Scientist: The target is a stress-response A/B barrel domain-containing protein from leotiomyceta, possibly a single domain of it: MPVYHIVLFRLKEGVTPAQLSAFSETAKGMVGKIPGLISLECGKPLPICLPRAHGFDMGLVAVLEKSDTVATYAIHPAHLEVHKLREELCDETLAYDLEF

The starting design is a 94-residue minibinder: NFAFPGGVYTAEDAEADERAEARAGFSPEERELLRQIRRFLAQLERLHARGGSRARMKQIERQLIELFERLAALQPKPSPSAQRQGARLLQFMQ

Predicted complex (target, then binder):
């Protein structure tokens, strides 16, 4: 069964639009490099969501071919680079993987 | 959970993985990297279980990332043993 890999982020104070753009492009660039990573989008919540977003101000949705792709994805060098950027830019993450 | 009966990686799981690595003919470098990865993951899991320092947990995570990058250079297609350790790390990267 394919998987939505869903991550919500709380950004550190002072993160710039340029830093977010660079993160987004690096994350999207994983598509085509990681076997079983079908697609990935990331972006900011719609403004109407912010009062209920619990401080999460960026999100990412990846589609993975199947559940065991998640471990391969996690340790792939392309993802490890994205994770380093995430640690630099984010105070907190909330992750949720679901099958569809 | 992804790879472990009961959702927890045990000392018995580690022994089984080490035996499988030996049978598969992993290089000394691969085996040493995986040994270090297992040690750091055990430490990270213990800190998490007792509500330990977030800063210390992040330091261990950074060391793990470096070890996984070195392992990926030796195993471009990750072995089952590497995949199981990746599943453990994923719990802390999300």
């Amino acid at each position: 069964m394919p998987v939505y890999h869903i991550v919500l982020f709380r950004l550190k104070e002072g993160v710039t639009p340029a830093q977010l753009s660079a993160f987004s492009e690096t994350a999207k660039g994983m598509v085509g490099k990681i076997p079983g990573l079908i697609s990935l989008e990331c972006g900011k919540p719609l403004p109407i969501c912010l009062p209920r977003a619990h401080g999460f101000d960026m999100g990412l949705v990846a589609v993975l071919e199947k559940s065991d792709t998640v471990a391969t994805y996690a340790i792939h060098p392309a993802h490890l680079e994205v994770h380093k950027l995430r640690e630099e830019l984010c105070d907190e993450t909330l992750a949720y993987d679901l099958e569809f | 959970n992804f790879a472990f009966p009961g959702g927890v990686y045990t000392a018995e799981d580690a022994e089984a993985d080490e035996r499988a690595e030996a049978r598969a003919g992993f290089s000394p470098e691969e085996r040493e990297l995986l040994r270090q990865i297992r040690r750091f993951l055990a430490q990270l899991e213990r800190l998490h279980a007792r509500g330990g320092s977030r800063a210390r947990m992040k330091q261990i995570e950074r060391q793990l990332i470096e070890l996984f990058e070195r392992l990926a250079a030796l195993q471009p297609k990750p072995s089952p043993s590497a995949q199981r350790q990746g599943a453990r790390l994923l719990q802390f990267m999300q």

How does it sit on the target?

Colleague: All structures and outcomes here are computed, with no experimental confirmation. The binder's third helix lies along a helical stretch of the target. Binder I65, F68 and A72 cover target I75, P77, L80, H83 and K84, while binder K58 and E69 form salt bridges with target E87 and K84. The fourth helix meets target V70 and A74, and the tail reaches a target strand at T93 and A95.

Scientist: Binder I65 rests against target L80, H83 and K84. What does I65F do?

Colleague: It is predicted to destabilize the complex severely. The variant has no reliable placement, which suggests that a rigid aromatic ring is too large for the space between these helices.

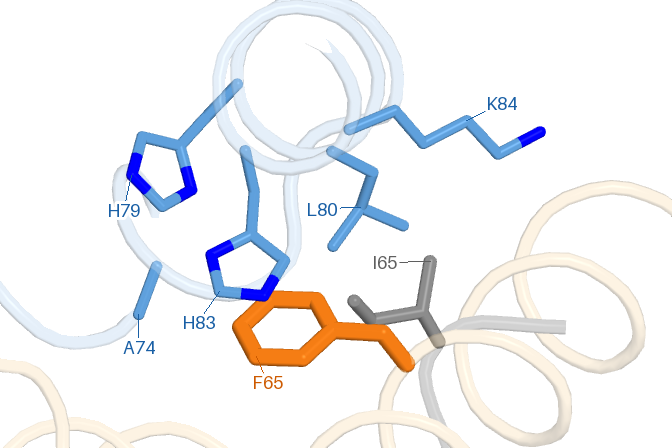
Binder I65F near target L80, H83 and K84, with the old side chain gray, the new one orange and target residues blue. In every panel, a dashed line is a polar contact in that particular model; the text counts only contacts that most of the models share.

Scientist: In the binder's tail, M93 touches target H79 and H83, with a backbone hydrogen bond to target R86. What about M93Y?

Colleague: Predicted affinity falls steeply from the start, and no convincing bound arrangement emerges. Methionine can bend to fit beside the histidines, whereas the broad tyrosine ring probably cannot.

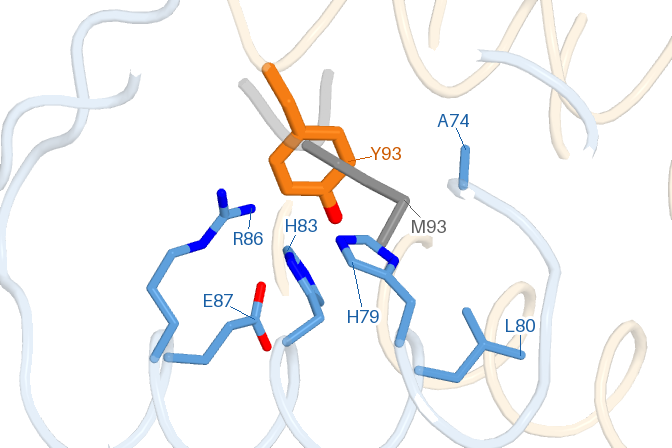
Binder M93Y, overlaid on the earlier design's pose, near target H79, H83 and R86.

Scientist: Suppose L90Q and M93N come together. Binder L90, in helix 4, contacts target V70 and A74, and M93 lies against those histidines.

Colleague: The pair is predicted to destabilize the complex greatly, so the start remains the running best. The binder's position becomes uncertain. Polar amides may be costly to bury where nonpolar side chains sat, though neither replacement can be blamed alone.

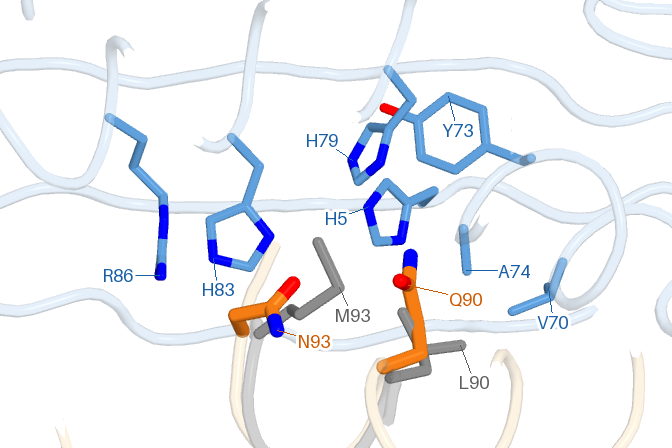
Binder L90Q and M93N with target V70, A74, H79 and H83.

Scientist: Binder R62, in helix 3, only grazes target E87. How does R62K fare?

Colleague: Predicted affinity is about level, and the replacement is not kept. Lysine makes no lasting contact, and binder M93 loses touch with target H79. The arginine seems to contribute little.

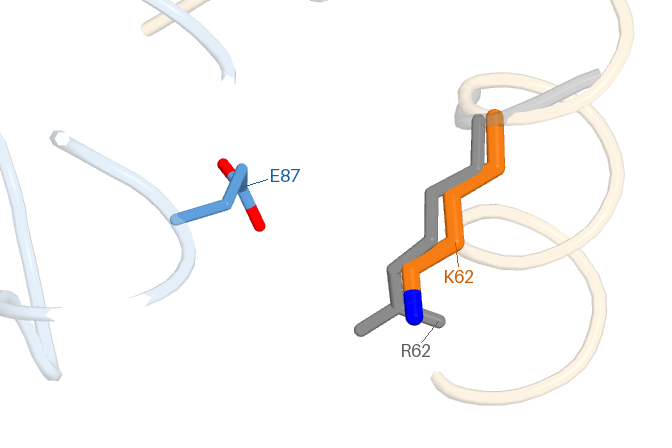
Binder R62K beside target E87.

Scientist: And F2H, in a binder loop where the phenylalanine has no regular partner on the target?

Colleague: The modelled complex is about as stable as before. Histidine finds no partner either, which probably explains the indifference, and F2 stays.

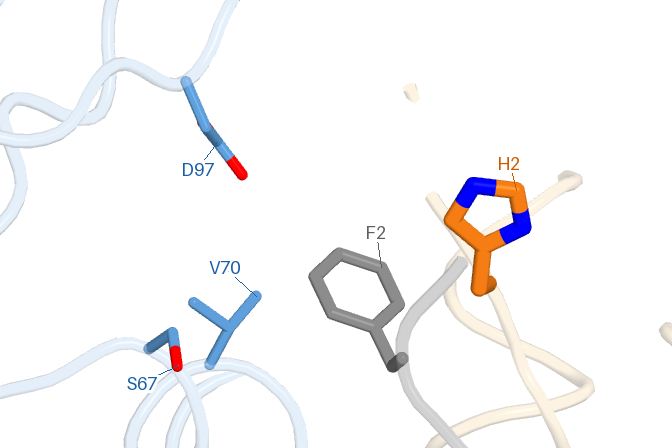
Binder F2H with target S67, V70 and D97.

Scientist: What happens with M93I, at the binder methionine that lies against target H79 and H83?

Colleague: Predicted affinity rises, making this the running best. Isoleucine keeps both histidine contacts, although the backbone hydrogen bond to target R86 goes, as do those from binder E61 to target H83 and binder Q94 to target T93. Those losses cannot explain a gain. Perhaps a compact, less flexible nonpolar side chain settles here more easily than methionine or tyrosine.

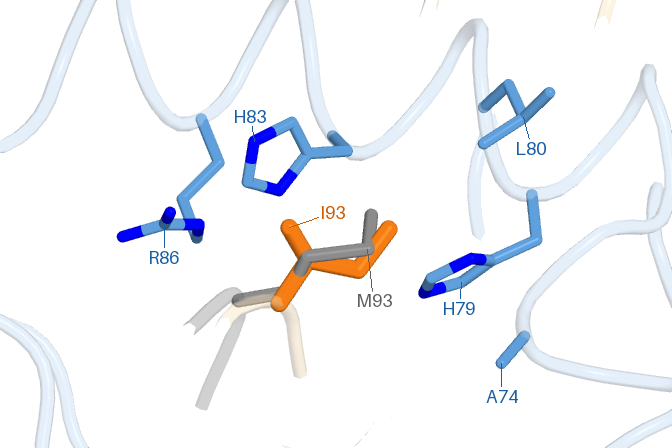
Binder M93I among target H79, H83 and R86.

Scientist: With I93 in place, binder R54 in helix 3 has no consistent target contact. Does R54K matter?

Colleague: Predicted affinity hardly moves, so R54 stays. Lysine preserves the charge and likewise engages nothing steadily.

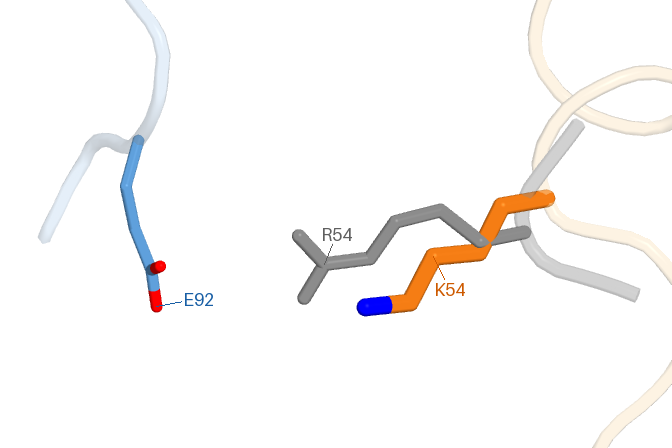
Binder R54K near target E92.

Scientist: Binder L90 sits against target V70 and A74. What comes of L90A?

Colleague: It is predicted to stabilize the complex greatly and joins M93I in the running best. Alanine only brushes those two residues, while binder Q83 gains a hydrogen bond to target T72. A plausible reading is that leucine props helix 4 away from the target, and a smaller side chain lets it seat better.

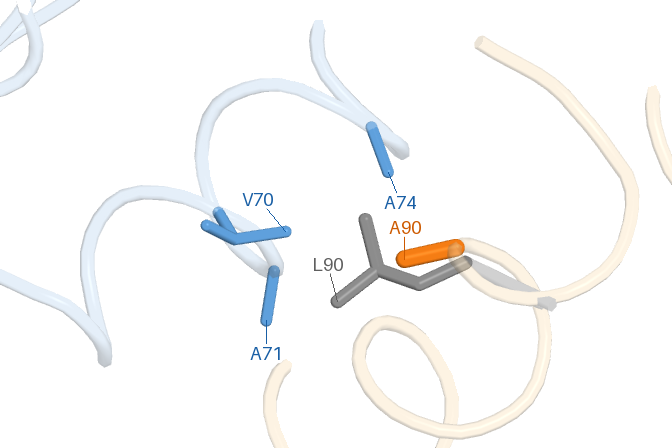
Binder L90A facing target V70, A71 and A74.

Scientist: In helix 3, binder F68 leans on target I75. How about F68W?

Colleague: Predicted affinity falls far below the running best. Tryptophan keeps that contact and hydrogen-bonds to the I75 backbone, and binder L89, A90 and I93 gain packing. However, binder A72, P78 and Q83 lose their respective contacts with target P77, I75 and T72. The larger ring may shift the whole interface, costing more than it adds.

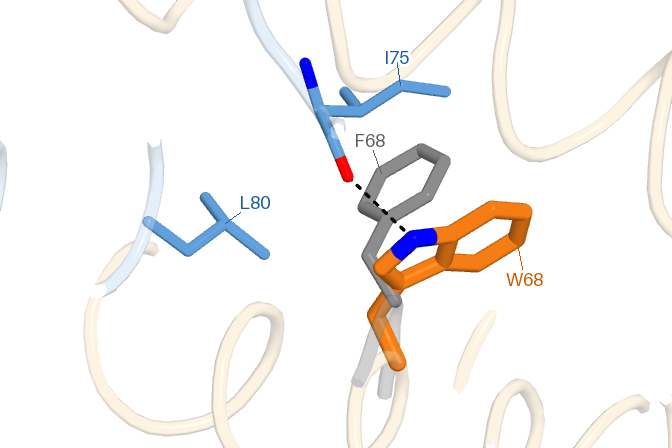
Binder F68W with target I75 and L80.

Scientist: In the running best, the binder's terminal Q94 makes backbone hydrogen bonds to target H5 and H79, touches H5, V7 and A95, and hydrogen-bonds to T93. What does Q94D give?

Colleague: Essentially the same predicted affinity, and it is not carried forward. Aspartate touches and hydrogen-bonds to target H5 and H79, with a backbone bond to target R86. One set of interactions apparently substitutes for another.

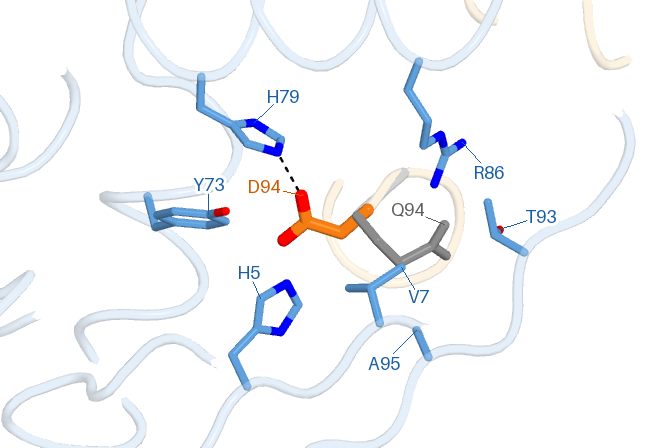
Binder Q94D among target H5, V7, H79, R86, T93 and A95.

Scientist: Binder K58, in helix 3, forms a salt bridge with target E87. What is the effect of K58Y?

Colleague: It is predicted to destabilize the complex. Tyrosine lies against E87 without pairing charges, and the salt bridge that binder R54 now makes with target E92 also disappears. Binder I65 gains contact with target K84, but that seemingly cannot repay the lost attraction to this acidic patch.

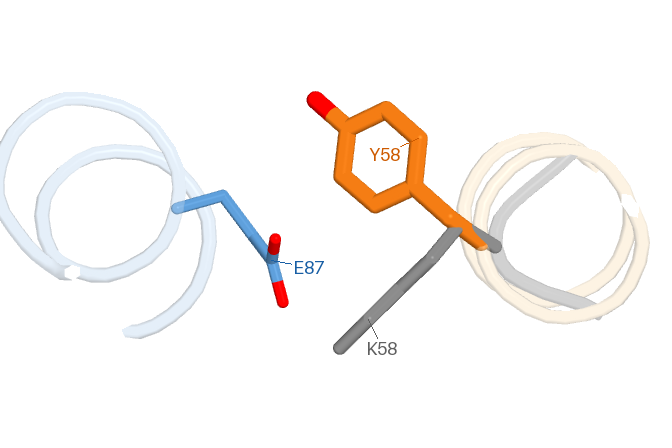
Binder K58Y beside target E87.

Scientist: Binder G86, in helix 4, lightly touches target A71, A74 and I75. And G86W?

Colleague: Predicted affinity falls sharply, with no dependable docking of the variant. Glycine probably allows a close approach between helices that an indole ring would block.

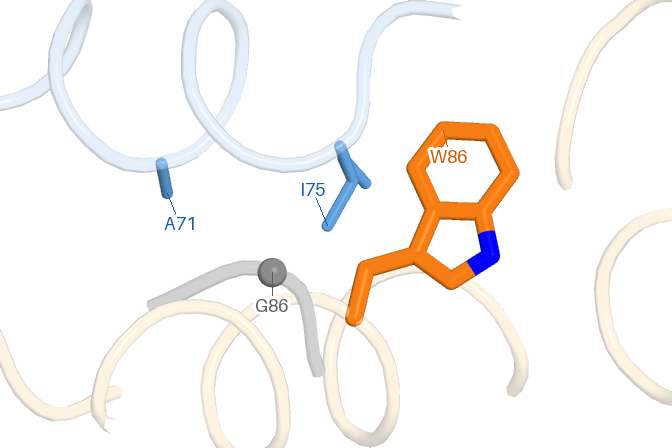
Binder G86W facing target A71 and I75.

Scientist: Besides its salt bridge with target E92, binder R54 now hydrogen-bonds to the backbone of target D91. What about R54H?

Colleague: The predicted stability is much the same, and the running best stands. Histidine holds neither contact, so these interactions, perhaps weakened by surrounding water, appear dispensable.

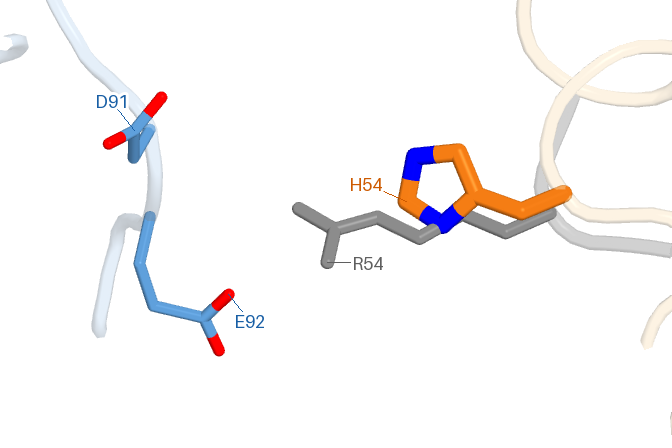
Binder R54H near target D91 and E92.

Scientist: Take E69D with A82L. Binder E69, in helix 3, touches target L80 and pairs with K84, while binder A82, in helix 4, skims target I75.

Colleague: Together they are predicted to destabilize the complex strongly. The shorter aspartate keeps the salt bridge but loses L80, and leucine presses against I75. Lost packing, crowding by leucine or both could be responsible.

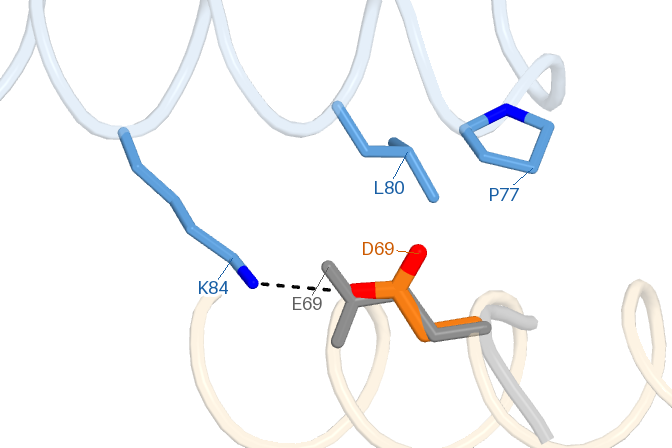
Binder E69D with target P77, L80 and K84.

Scientist: Another variant combines I65V and Q94H. Binder I65 currently contacts target L80 and H83, and Q94 engages target H5, V7, H79, T93 and A95. How does it compare?

Colleague: Predicted affinity rises, and both replacements enter the running best. Valine retains only L80. Histidine rests on target V7 and A95, with backbone hydrogen bonds to target H5, H79 and now Y73. A smaller side chain may ease helix packing, or the tail may fit better, but the two effects cannot be separated.

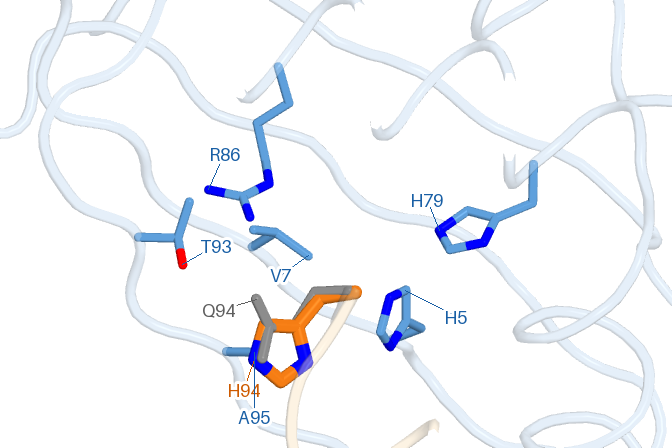
Binder Q94H among target H5, V7, H79 and A95.

Scientist: What of N1L with E69L? Binder N1 has no stable target contact, while E69 touches target L80, pairs with K84 and sits near the like-charged E81.

Colleague: Predicted affinity holds roughly steady, and neither is kept. Binder L1 reaches target S67, L69 covers target P77 and L80, and H94 loses its bond to target Y73. Added nonpolar contact and relief of repulsion might offset the missing salt bridge.

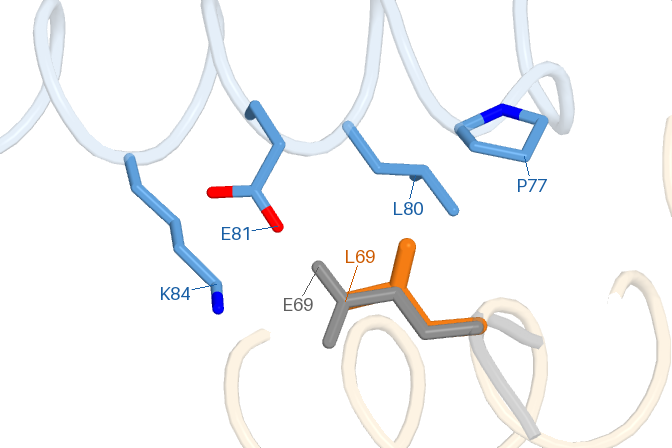
Binder E69L with target P77, L80, E81 and K84.

Scientist: Binder L89, in helix 4, makes only glancing contact with target A74 and I75. What does L89P do?

Colleague: It is predicted to destabilize the complex badly, leaving no trustworthy binding arrangement. Proline lacks the backbone hydrogen that a helix needs, so it likely distorts the segment leading into the tail.

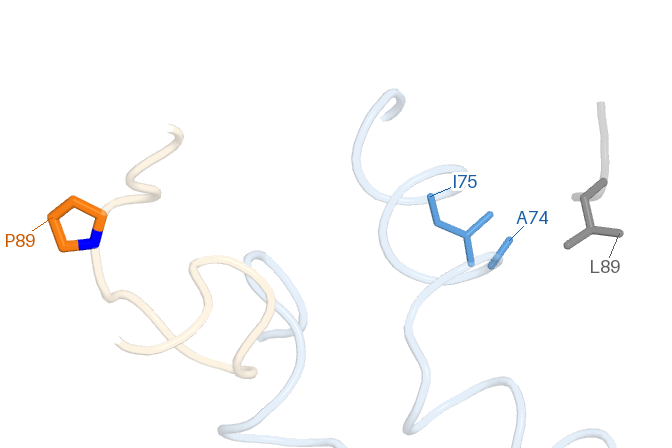
Binder L89P, overlaid on the earlier design's pose, near target A74 and I75.

Scientist: Binder E61, in helix 3, lies close to another negative charge, target E87. How does E61R turn out?

Colleague: There is no appreciable change in predicted affinity, so E61 stays. Arginine pairs with E87 but approaches target R86, while binder K58 loses its own bridge to E87 and nears target K12. Binder Q83 also bonds to the backbone of target T72. The gains and new repulsions plausibly cancel.

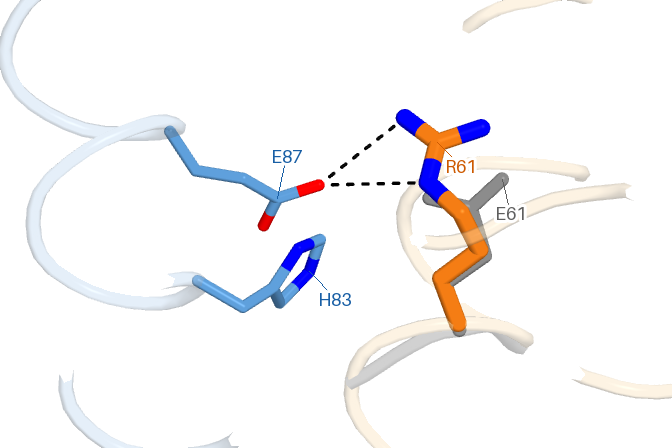
Binder E61R beside target H83 and E87.

Scientist: And G86Y, at the binder glycine that just reaches target A71, A74 and I75?

Colleague: Predicted affinity falls a long way, and the binder cannot be placed with confidence. As with tryptophan, the likely cause is a ring wedged where there is little room.

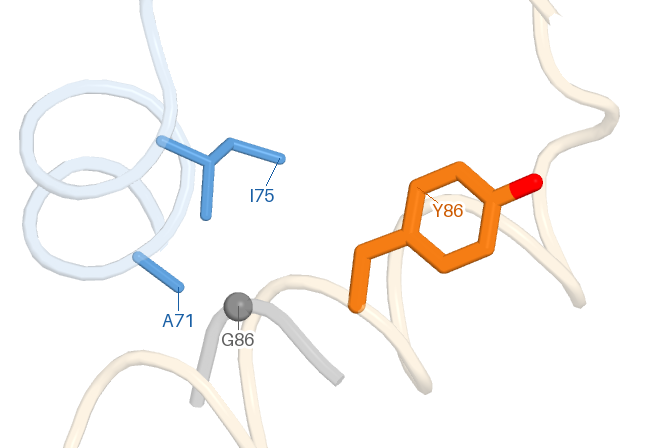
Binder G86Y facing target A71 and I75.

Scientist: Which design comes out best overall?

Colleague: The one carrying I65V, L90A, M93I and Q94H: NFAFPGGVYTAEDAEADERAEARAGFSPEERELLRQIRRFLAQLERLHARGGSRARMKQIERQLVELFERLAALQPKPSPSAQRQGARLAQFIH

Its predicted affinity is far above that of the start, and its interface is modelled with confidence.

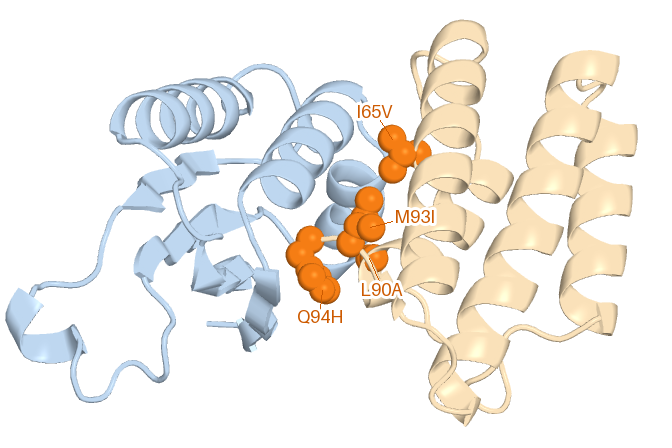
The whole final complex, with the target pale blue, the binder pale orange and side chains that differ from the start as orange spheres.

Scientist: So what does this target want from a binder?

Colleague: The predictions favor closely fitted nonpolar side chains against the target's helical face. Binder F68 and P78 cover target I75, binder A72 meets target P77, and binder V65 meets target L80. The clearest individual gains come from alanine at binder position 90, opposite target V70 and A74, and isoleucine at 93, against target H83. Valine at 65 and histidine at 94 are supported only as a pair, with the terminal residue held by backbone hydrogen bonds and by packing against target V7 and A95.

Around that core, they favor lysine over tyrosine at binder position 58, opposite target E87, and a helix 4 seated so that binder Q83 can reach target T72. Position 69 may need a side chain that reaches target L80, as glutamate and leucine do, although that evidence comes from paired replacements. Binder positions 2, 54, 61 and 62 tolerate the changes tried.

What they disfavor is larger aromatic side chains at binder positions 65, 68, 86 and 93, polar amides at 90 and 93 together, and proline at 89 in helix 4. On this surface, room to seat the helices appears to matter more than extra contacts.